# Tuning a minibinder against a Thermoprotei DNA polymerase beta domain

The target was the DNA polymerase beta domain protein region from Thermoprotei.

Target sequence: MVDSRLKLLREWKKVVQVFASIVKMLYPESEVYLFGGAAEKRLTVLSDIDVMVVLRERVTPEKRVEVIARIWETLEKAGIPPYYPLEIHVVDPKTLEEYKRRGAKLIKLA

Starting minibinder: SHEAGVRALAERALREMQAAYRAYPENRYVPLAPYYKLIREIFKHLFRQGADYAVSGRLRVEDGRLRLRIEAVNEAGERIVVSLRSQ

This is the structural model for those sequences.
Amino acid sequence: MVDSRLKLLREWKKVVQVFASIVKMLYPESEVYLFGGAAEKRLTVLSDIDVMVVLRERVTPEKRVEVIARIWETLEKAGIPPYYPLEIHVVDPKTLEEYKRRGAKLIKLA
Amino acid sequence: SHEAGVRALAERALREMQAAYRAYPENRYVPLAPYYKLIREIFKHLFRQGADYAVSGRLRVEDGRLRLRIEAVNEAGERIVVSLRSQ
């Protein structure tokens, strides 16, 4: 029973806190949120855990790729399995405000 | 087979990685974002097939081309290894 998806999801709150800590270490001026199914308490065994990283600048496709890669490299070095079901969304403040305006449930992690 | 499914996913993802690599010529780093996405998709794919594998791999640039290796291992020690090289 190697890393079953159900077993991985039992510890998701701890993983999300590690994620938030790593993001703040790499990008101190960022904000980190939980959203989607996890924030709305509707996770299933096939769900990804949606997390949002809000940078204080505009996010180009190139910047998004760089940020996601750096975060995953650091997560993997910290012992988080690279197959862990995190979906990382890197956005700017304008996109964050759009989510808020649409009534999305956002839980601030850092 | 599980290997056939993993290979198909890896082949598709390698085309995406190659496109990303070519689109960002100042990017001296391996296109790791689509690589990590692939790792998670392979895990999810195998899980949906009733197989619980730990998935890992490596993505490198060799002579201007991408080389991708995927490994998946279950509790019984059975291995799936897929090695691909971009054009």
């Amino acid at each position: 029973m190697v890393d079953s998806r159900l077993k991985l999801l039992r510890e998701w709150k701890k993983v999300v806190q590690v994620f938030a800590s790593i993001v703040k270490m790499l990008y101190p001026e960022s904000e980190v949120y939980l959203f989607g199914g996890a924030a709305e308490k509707r996770l299933t065994v096939l769900s990804d855990i949606d997390v949002m990283v809000v940078l204080r600048e505009r996010v180009t496709p190139e910047k998004r790729v760089e940020v996601i890669a750096r975060i995953w490299e650091t997560l993997e070095k910290a012992g988080i399995p690279p197959y862990y079901p995190l979906e990382i969304h890197v956005v700017d403040p304008k996109t964050l405000e759009e989510y808020k305006r649409r009534g999305a449930k956002l839980i601030k992690l850092a | 087979s599980h290997e056939a499914g993993v290979r198909a996913l890896a082949e598709r993802a390698l085309r995406e990685m190659q496109a990303a690599y070519r689109a960002y010529p100042e990017n001296r780093y391996v296109p790791l974002a689509p690589y990590y996405k692939l790792i998670r998709e392979i895990f999810k794919h195998l899980f949906r097939q009733g197989a619980d594998y730990a998935v890992s791999g490596r993505l490198r640039v060799e002579d201007g081309r991408l080389r991708l290796r995927i490994e998946a291992v279950n509790e019984a020690g059975e291995r799936i290894v897929v090695s691909l090289r971009s054009q």

None of these binders was made or assayed, so every structure and every effect on binding below is a prediction.

## The middle of binder helix 2 and its surroundings

Step 1 made the mutation R40I in the binder's second helix, and the model judged the result more likely to bind. Arginine had lain against the target's W72, Y83 and Y84, hydrogen-bonded to the L86 backbone and paired with E87. Isoleucine kept only W72 and Y83. Elsewhere, binder R28 gained a salt bridge to target E73, and binder Y29 settled against target E66 and A69, while L32 and A33 of the binder lost some packing. The benefit may have come from this reseating of the helix. The variant became the incumbent, the best design so far.

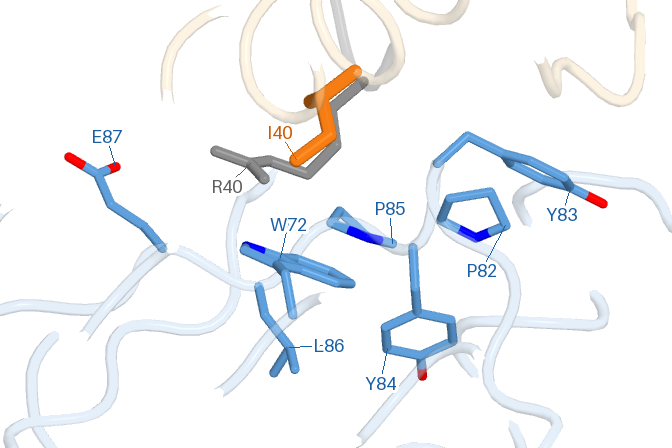
R40I near target W72, Y83 and E87, with the old side chain gray, the new one orange and target residues blue. These views use one predicted model apiece and draw its polar contacts as dashes; the text follows the consensus of the predictions, so the two can differ.

Step 2 combined Y24H and Y53F in loops with Y29Q and K44Y in helix 2. By the model, this variant was far less likely to bind. In the incumbent, Y24 touched target E62, Y29 covered target E66, A69 and R70, and K44 paired with target D48, while Y53 had no stable contact. The variant could not be placed reliably, so no single mutation could be blamed.

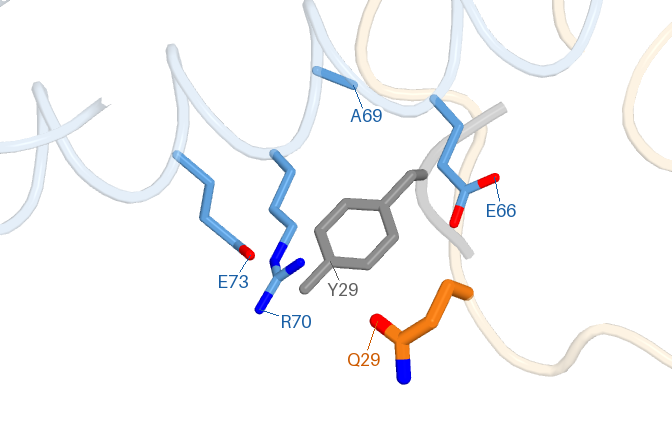
Y29Q, overlaid on the earlier design's pose, near target E66, A69, R70 and E73.

In step 3, F43N alone made binding far less likely in the model. This helix 2 phenylalanine had rested against the target's R5 and Y83, and without it no trustworthy complex emerged. Small, polar asparagine probably could not replace the broad nonpolar face of the ring.

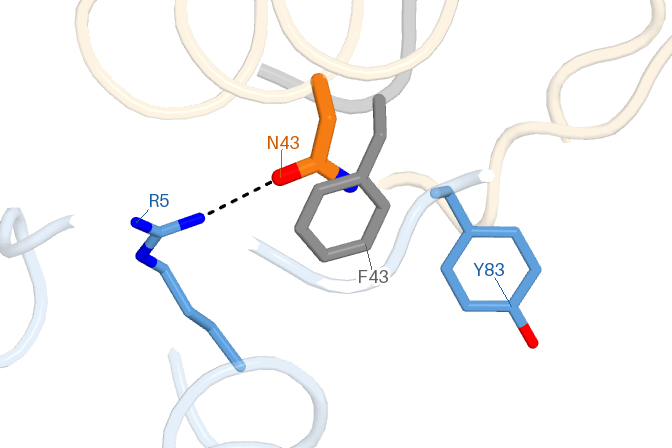
F43N beside target R5 and Y83.

Step 4 brought A13G in helix 1, P31V and I40R in helix 2, and D52E in a loop. Together they raised the modelled likelihood of binding, and all were carried forward. Positions 13 and 31 had no lasting target contact before or after. The restored arginine touched target W72 and Y83, as isoleucine had, and the longer E52 added a hydrogen bond to target S4, which aspartate had only leaned on. No mutation was isolated, so this gain did not show that arginine itself was preferable at 40.

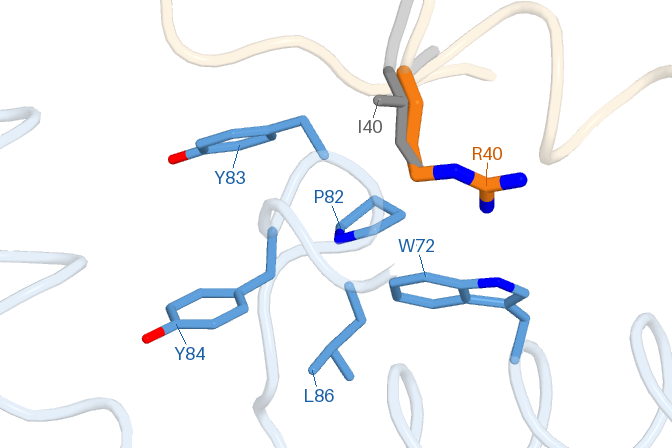
I40R among target W72, P82, Y83, Y84 and L86.

I39F, in step 5, gave a design more likely to bind, by the model, and it became the incumbent. Both side chains reached from helix 2 to the target's loop residues P82 and Y83. A flat aromatic ring plausibly fitted better against proline and tyrosine than branched isoleucine did. The neighbouring binder residue R40 also gained a hydrogen bond to the target's P82 backbone.

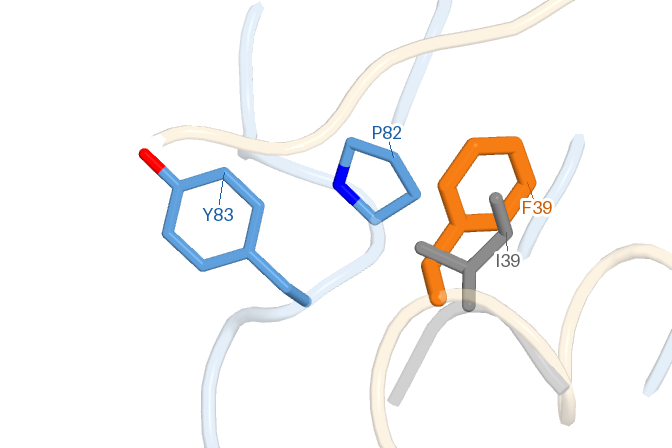
I39F against target P82 and Y83.

## The start of helix 2 and the loop around position 53

Step 6 tried Y29K near the start of helix 2, which the model found less likely to bind. Tyrosine had spread over E66, A69 and R70 of the target's helix and hydrogen-bonded to E73. Lysine offered only a salt bridge to E73, and binder R28 lost its own bridge to that residue. Matching the charge of an acidic surface apparently did not repay the lost packing.

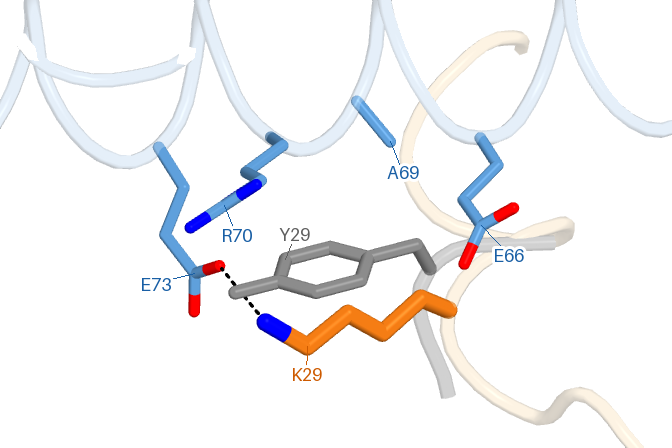
Y29K facing target E66, A69, R70 and E73.

With Y53F in step 7, the predicted chance of binding stayed about the same, and the incumbent stood. The loop tyrosine had only grazed target Y83, and phenylalanine made no consistent contact, so the hydroxyl seemed to contribute little.

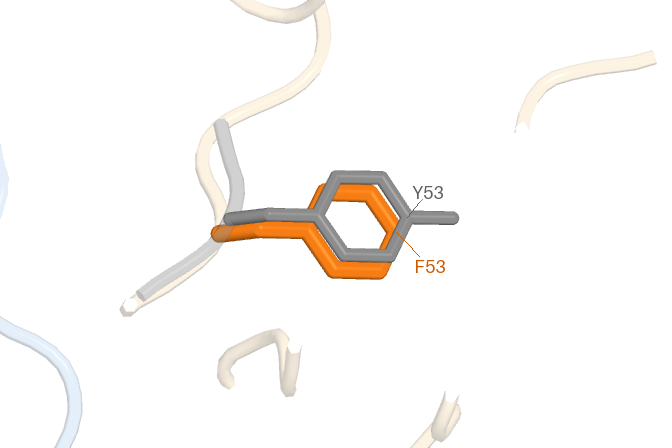
Y53F, with no target residue close enough to be drawn.

Step 8, Y53N, left the design about as likely to bind in the model and was not kept. Asparagine merely brushed the target's V2 and Y83. Even the ring was dispensable here, as one might expect at the rim of an interface.

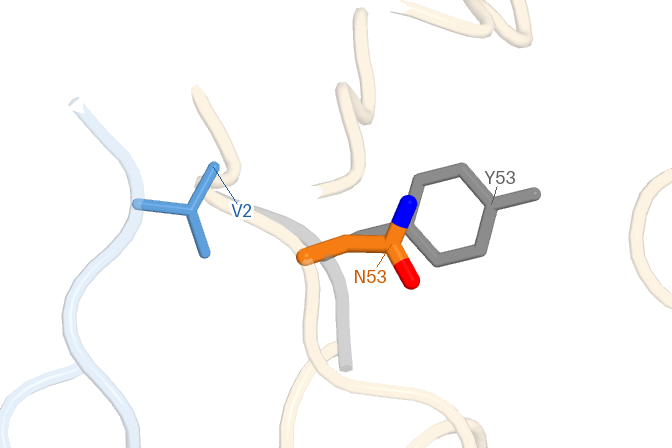
Y53N near target V2.

Step 9 joined R7E in helix 1 to Y29R, F39I and K44R in helix 2, and the modelled likelihood of binding fell. Position 7 stayed clear of the target, and R44 preserved the salt bridge to target D48. R29 kept tyrosine's packing partners and paired with target E73, but put a positive charge close to target R70. I39 still met target P82 and Y83, though binder R40 lost its backbone hydrogen bond. Charge repulsion and the reversal of step 5 were both plausible costs.

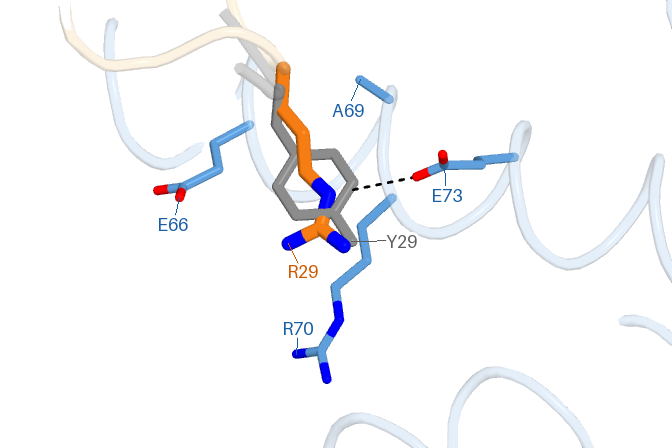
Y29R beside target E66, A69, R70 and E73.

## Along the target's helix

In step 10, A33V made no appreciable difference to how likely the model thought binding was. Alanine, in helix 2, had only skimmed the target's V65 and A69, whereas valine pressed against both and against I68. However, binder Y24 left target E62, and binder N27 lost its hydrogen bonds to target E62 and E66. The gains and losses may have cancelled, and alanine stayed.

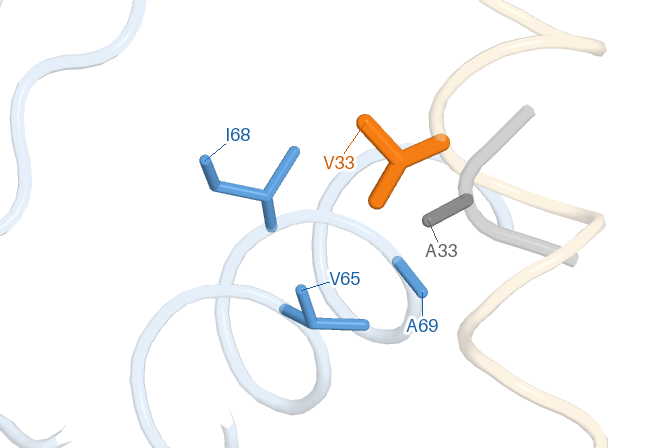
A33V against target V65, I68 and A69.

L32I, the mutation in step 11, was about as likely to bind as the incumbent, by the model, and was set aside. Leucine had lightly touched target A69 and E73 from helix 2, and isoleucine just reached E73. Reshaping so marginal a side chain seemed to matter little.

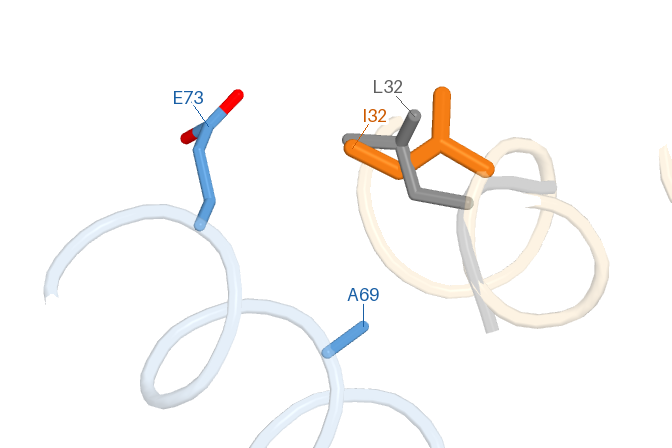
L32I near target A69 and E73.

Step 12 introduced Y36K, and binding became far less likely by the model. From the middle of helix 2, tyrosine had contacted the target's W72, E73, E76 and P82 and hydrogen-bonded to E76, spanning the target's helix and its nearby loop. The lysine variant had no dependable bound arrangement. Despite the glutamates close by, a flexible cation was presumably a poor substitute for the ring.

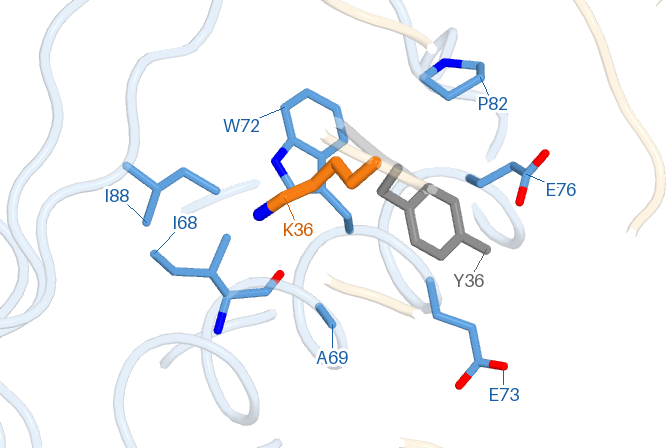
Y36K, overlaid on the earlier design's pose, near target W72, E73, E76 and P82.

Step 13 changed helix 2 with Y29A, Y36T, F39R and F47Y. The model rated this design far less likely to bind and could not settle on a pose. The mutations removed the rings lying on the target's helix and its P82–Y83 loop, and added a hydroxyl to the ring that had touched target L46. Losing so much aromatic surface was a likely cause, though the individual effects could not be separated.

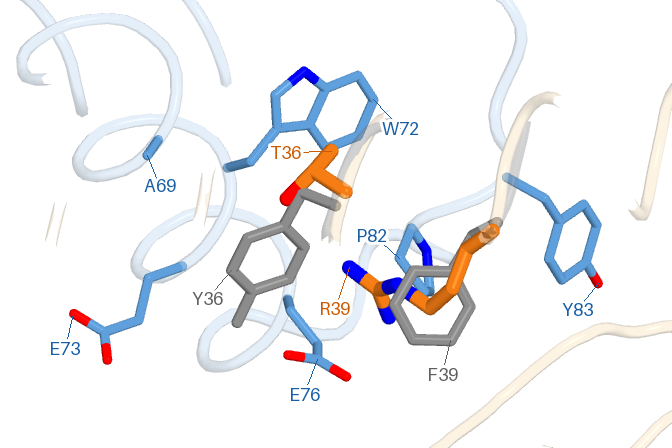
Y36T and F39R, overlaid on the earlier design's pose, near target W72, E76, P82 and Y83.

Step 14 tested Y29R by itself, and the design was less likely to bind, by the model. Arginine still lay along target E66, A69 and R70, and replaced the hydrogen bond to E73 with a salt bridge. As with lysine, binder R28 lost its bridge to E73, and binder N27 and R40 lost hydrogen bonds to target E66 and P82. A second cation beside R28 may have competed for the same glutamate and unsettled the helix.

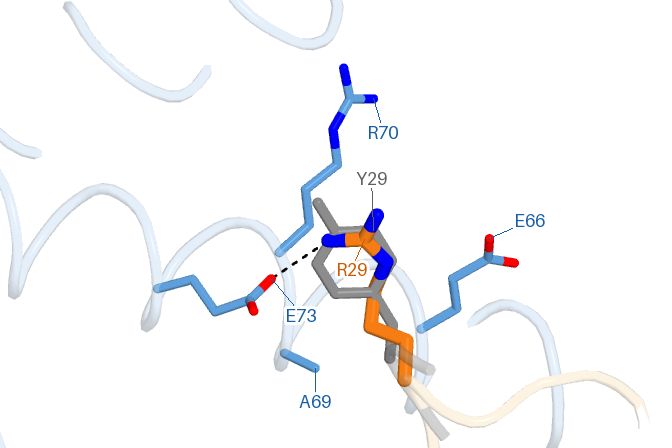
Y29R with target E66, A69, R70 and E73.

## The rim and the contacts around W72 and Y83

After E75A in step 15, the computed likelihood of binding was essentially unchanged, so the incumbent remained. This binder loop glutamate had made glancing contact with the target's M1 and V2, and alanine did so only with V2. Its charge appeared unimportant.

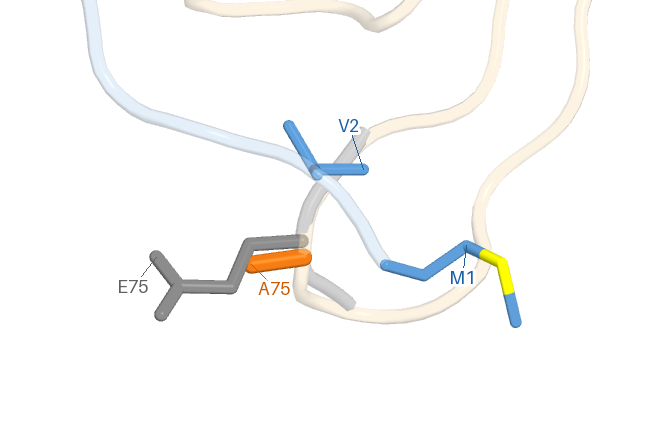
E75A near target M1 and V2.

Step 16 applied Y24G and E52D in loops, R40W in helix 2 and V55G in the first strand, leaving the design far less likely to bind in the model. G24 gave up target E62. W40 touched target D48 in place of W72 and Y83 and lost the hydrogen bond to P82. D52 gained contacts with target S4 and R5, where glutamate by then had no steady partner. The G55 backbone hydrogen-bonded to target Y83, which valine had only brushed, but binder A54 lost that residue. Leaving the W72–Y83 patch may have hurt, as may the flexibility of the added glycines.

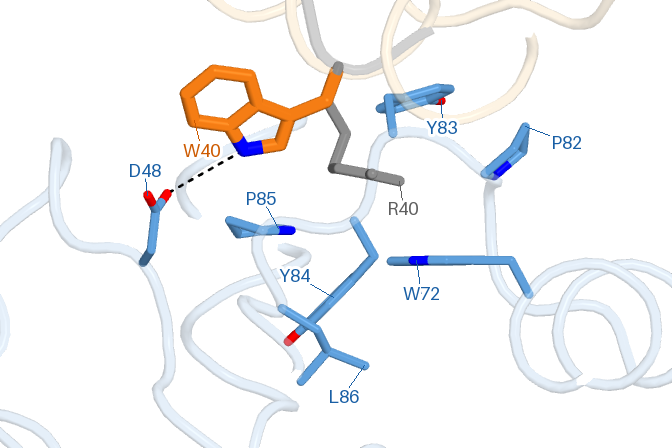
R40W among target D48, W72, P82 and Y83.

Y36V followed in step 17 and sharply lowered the predicted likelihood of binding. Valine still touched the target's W72 and P82 but fell short of E73 and E76, and could not supply tyrosine's hydrogen bond. Taken with Y36K, this suggested that neither a nonpolar nor a charged side chain alone sufficed at a site suited to a large ring with a polar tip.

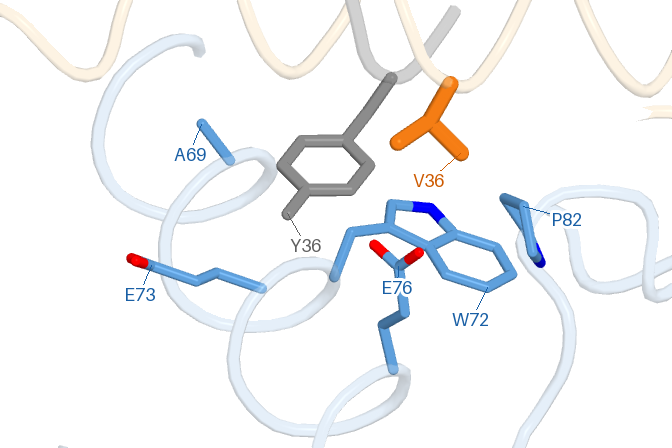
Y36V near target W72, E73, E76 and P82.

Step 18, Y29F, was neither clearly more nor less likely to bind, by the model, and tyrosine was retained. Phenylalanine kept the packing on target E66, A69 and R70 but lacked the hydrogen bond to E73. Since lysine and arginine had both done worse, the ring seemed to be what counted at 29.

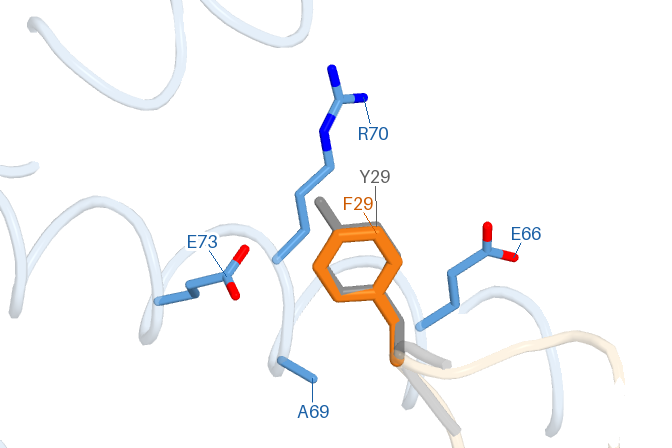
Y29F over target E66, A69, R70 and E73.

In step 19, F39M made the design less likely to bind in the model. Methionine held on to target P82 but lost Y83, and hydrogen bonds from binder N27, Y29 and R40 disappeared too. With isoleucine also inferior here, the loop appeared to prefer a rigid ring to other nonpolar shapes.

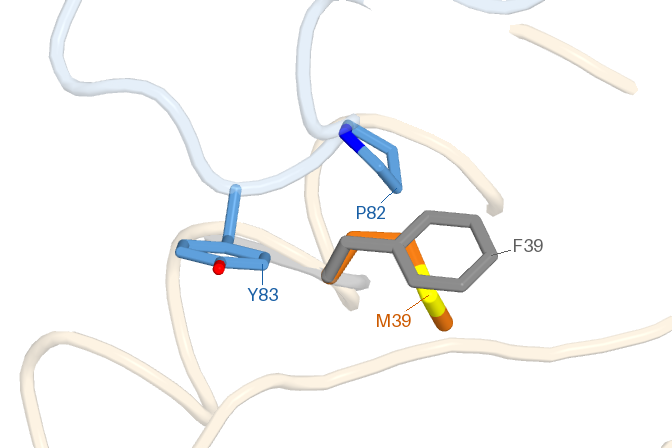
F39M beside target P82 and Y83.

## The whole interface

The best design was the incumbent from step 5, carrying A13G, P31V, I39F and D52E, with position 40 back to arginine. By the model, it was far more likely to bind than the starting design, and its interface was predicted with confidence.

Final minibinder: SHEAGVRALAERGLREMQAAYRAYPENRYVVLAPYYKLFREIFKHLFRQGAEYAVSGRLRVEDGRLRLRIEAVNEAGERIVVSLRSQ

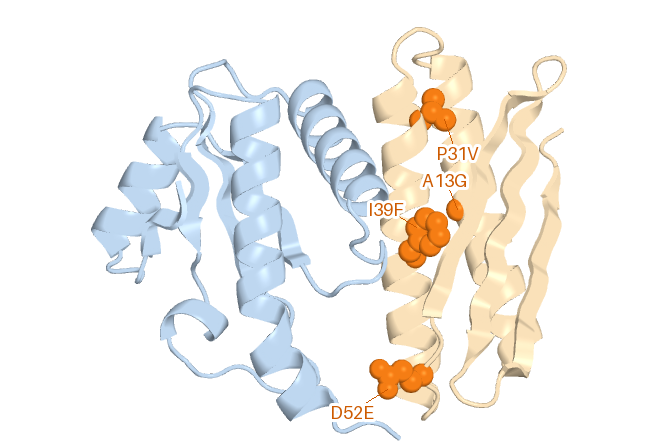
The final complex, with the target pale blue, the binder pale orange and side chains that differ from the start as orange spheres.

The predictions favored a row of aromatic side chains along binder helix 2. Position 36 wanted tyrosine, reaching target W72, P82 and E76. Positions 39 and 43 wanted phenylalanine against the target's P82–Y83 loop, and position 29 accepted tyrosine or phenylalanine over target E66, A69 and R70. At 40, arginine and isoleucine both appeared in improved designs, each touching target W72 and Y83.

Binder N27, R28 and K44 supplied polar contacts to target acids, and F47 covered target L46, though none was tested alone. Positions 32, 33, 53 and 75 tolerated the substitutions tried. The predictions argued against shrinking the rings at 36 or 43, replacing the ring at 39 with an aliphatic chain, or trading those at 29 and 36 for positive charges, however inviting the target's glutamates looked.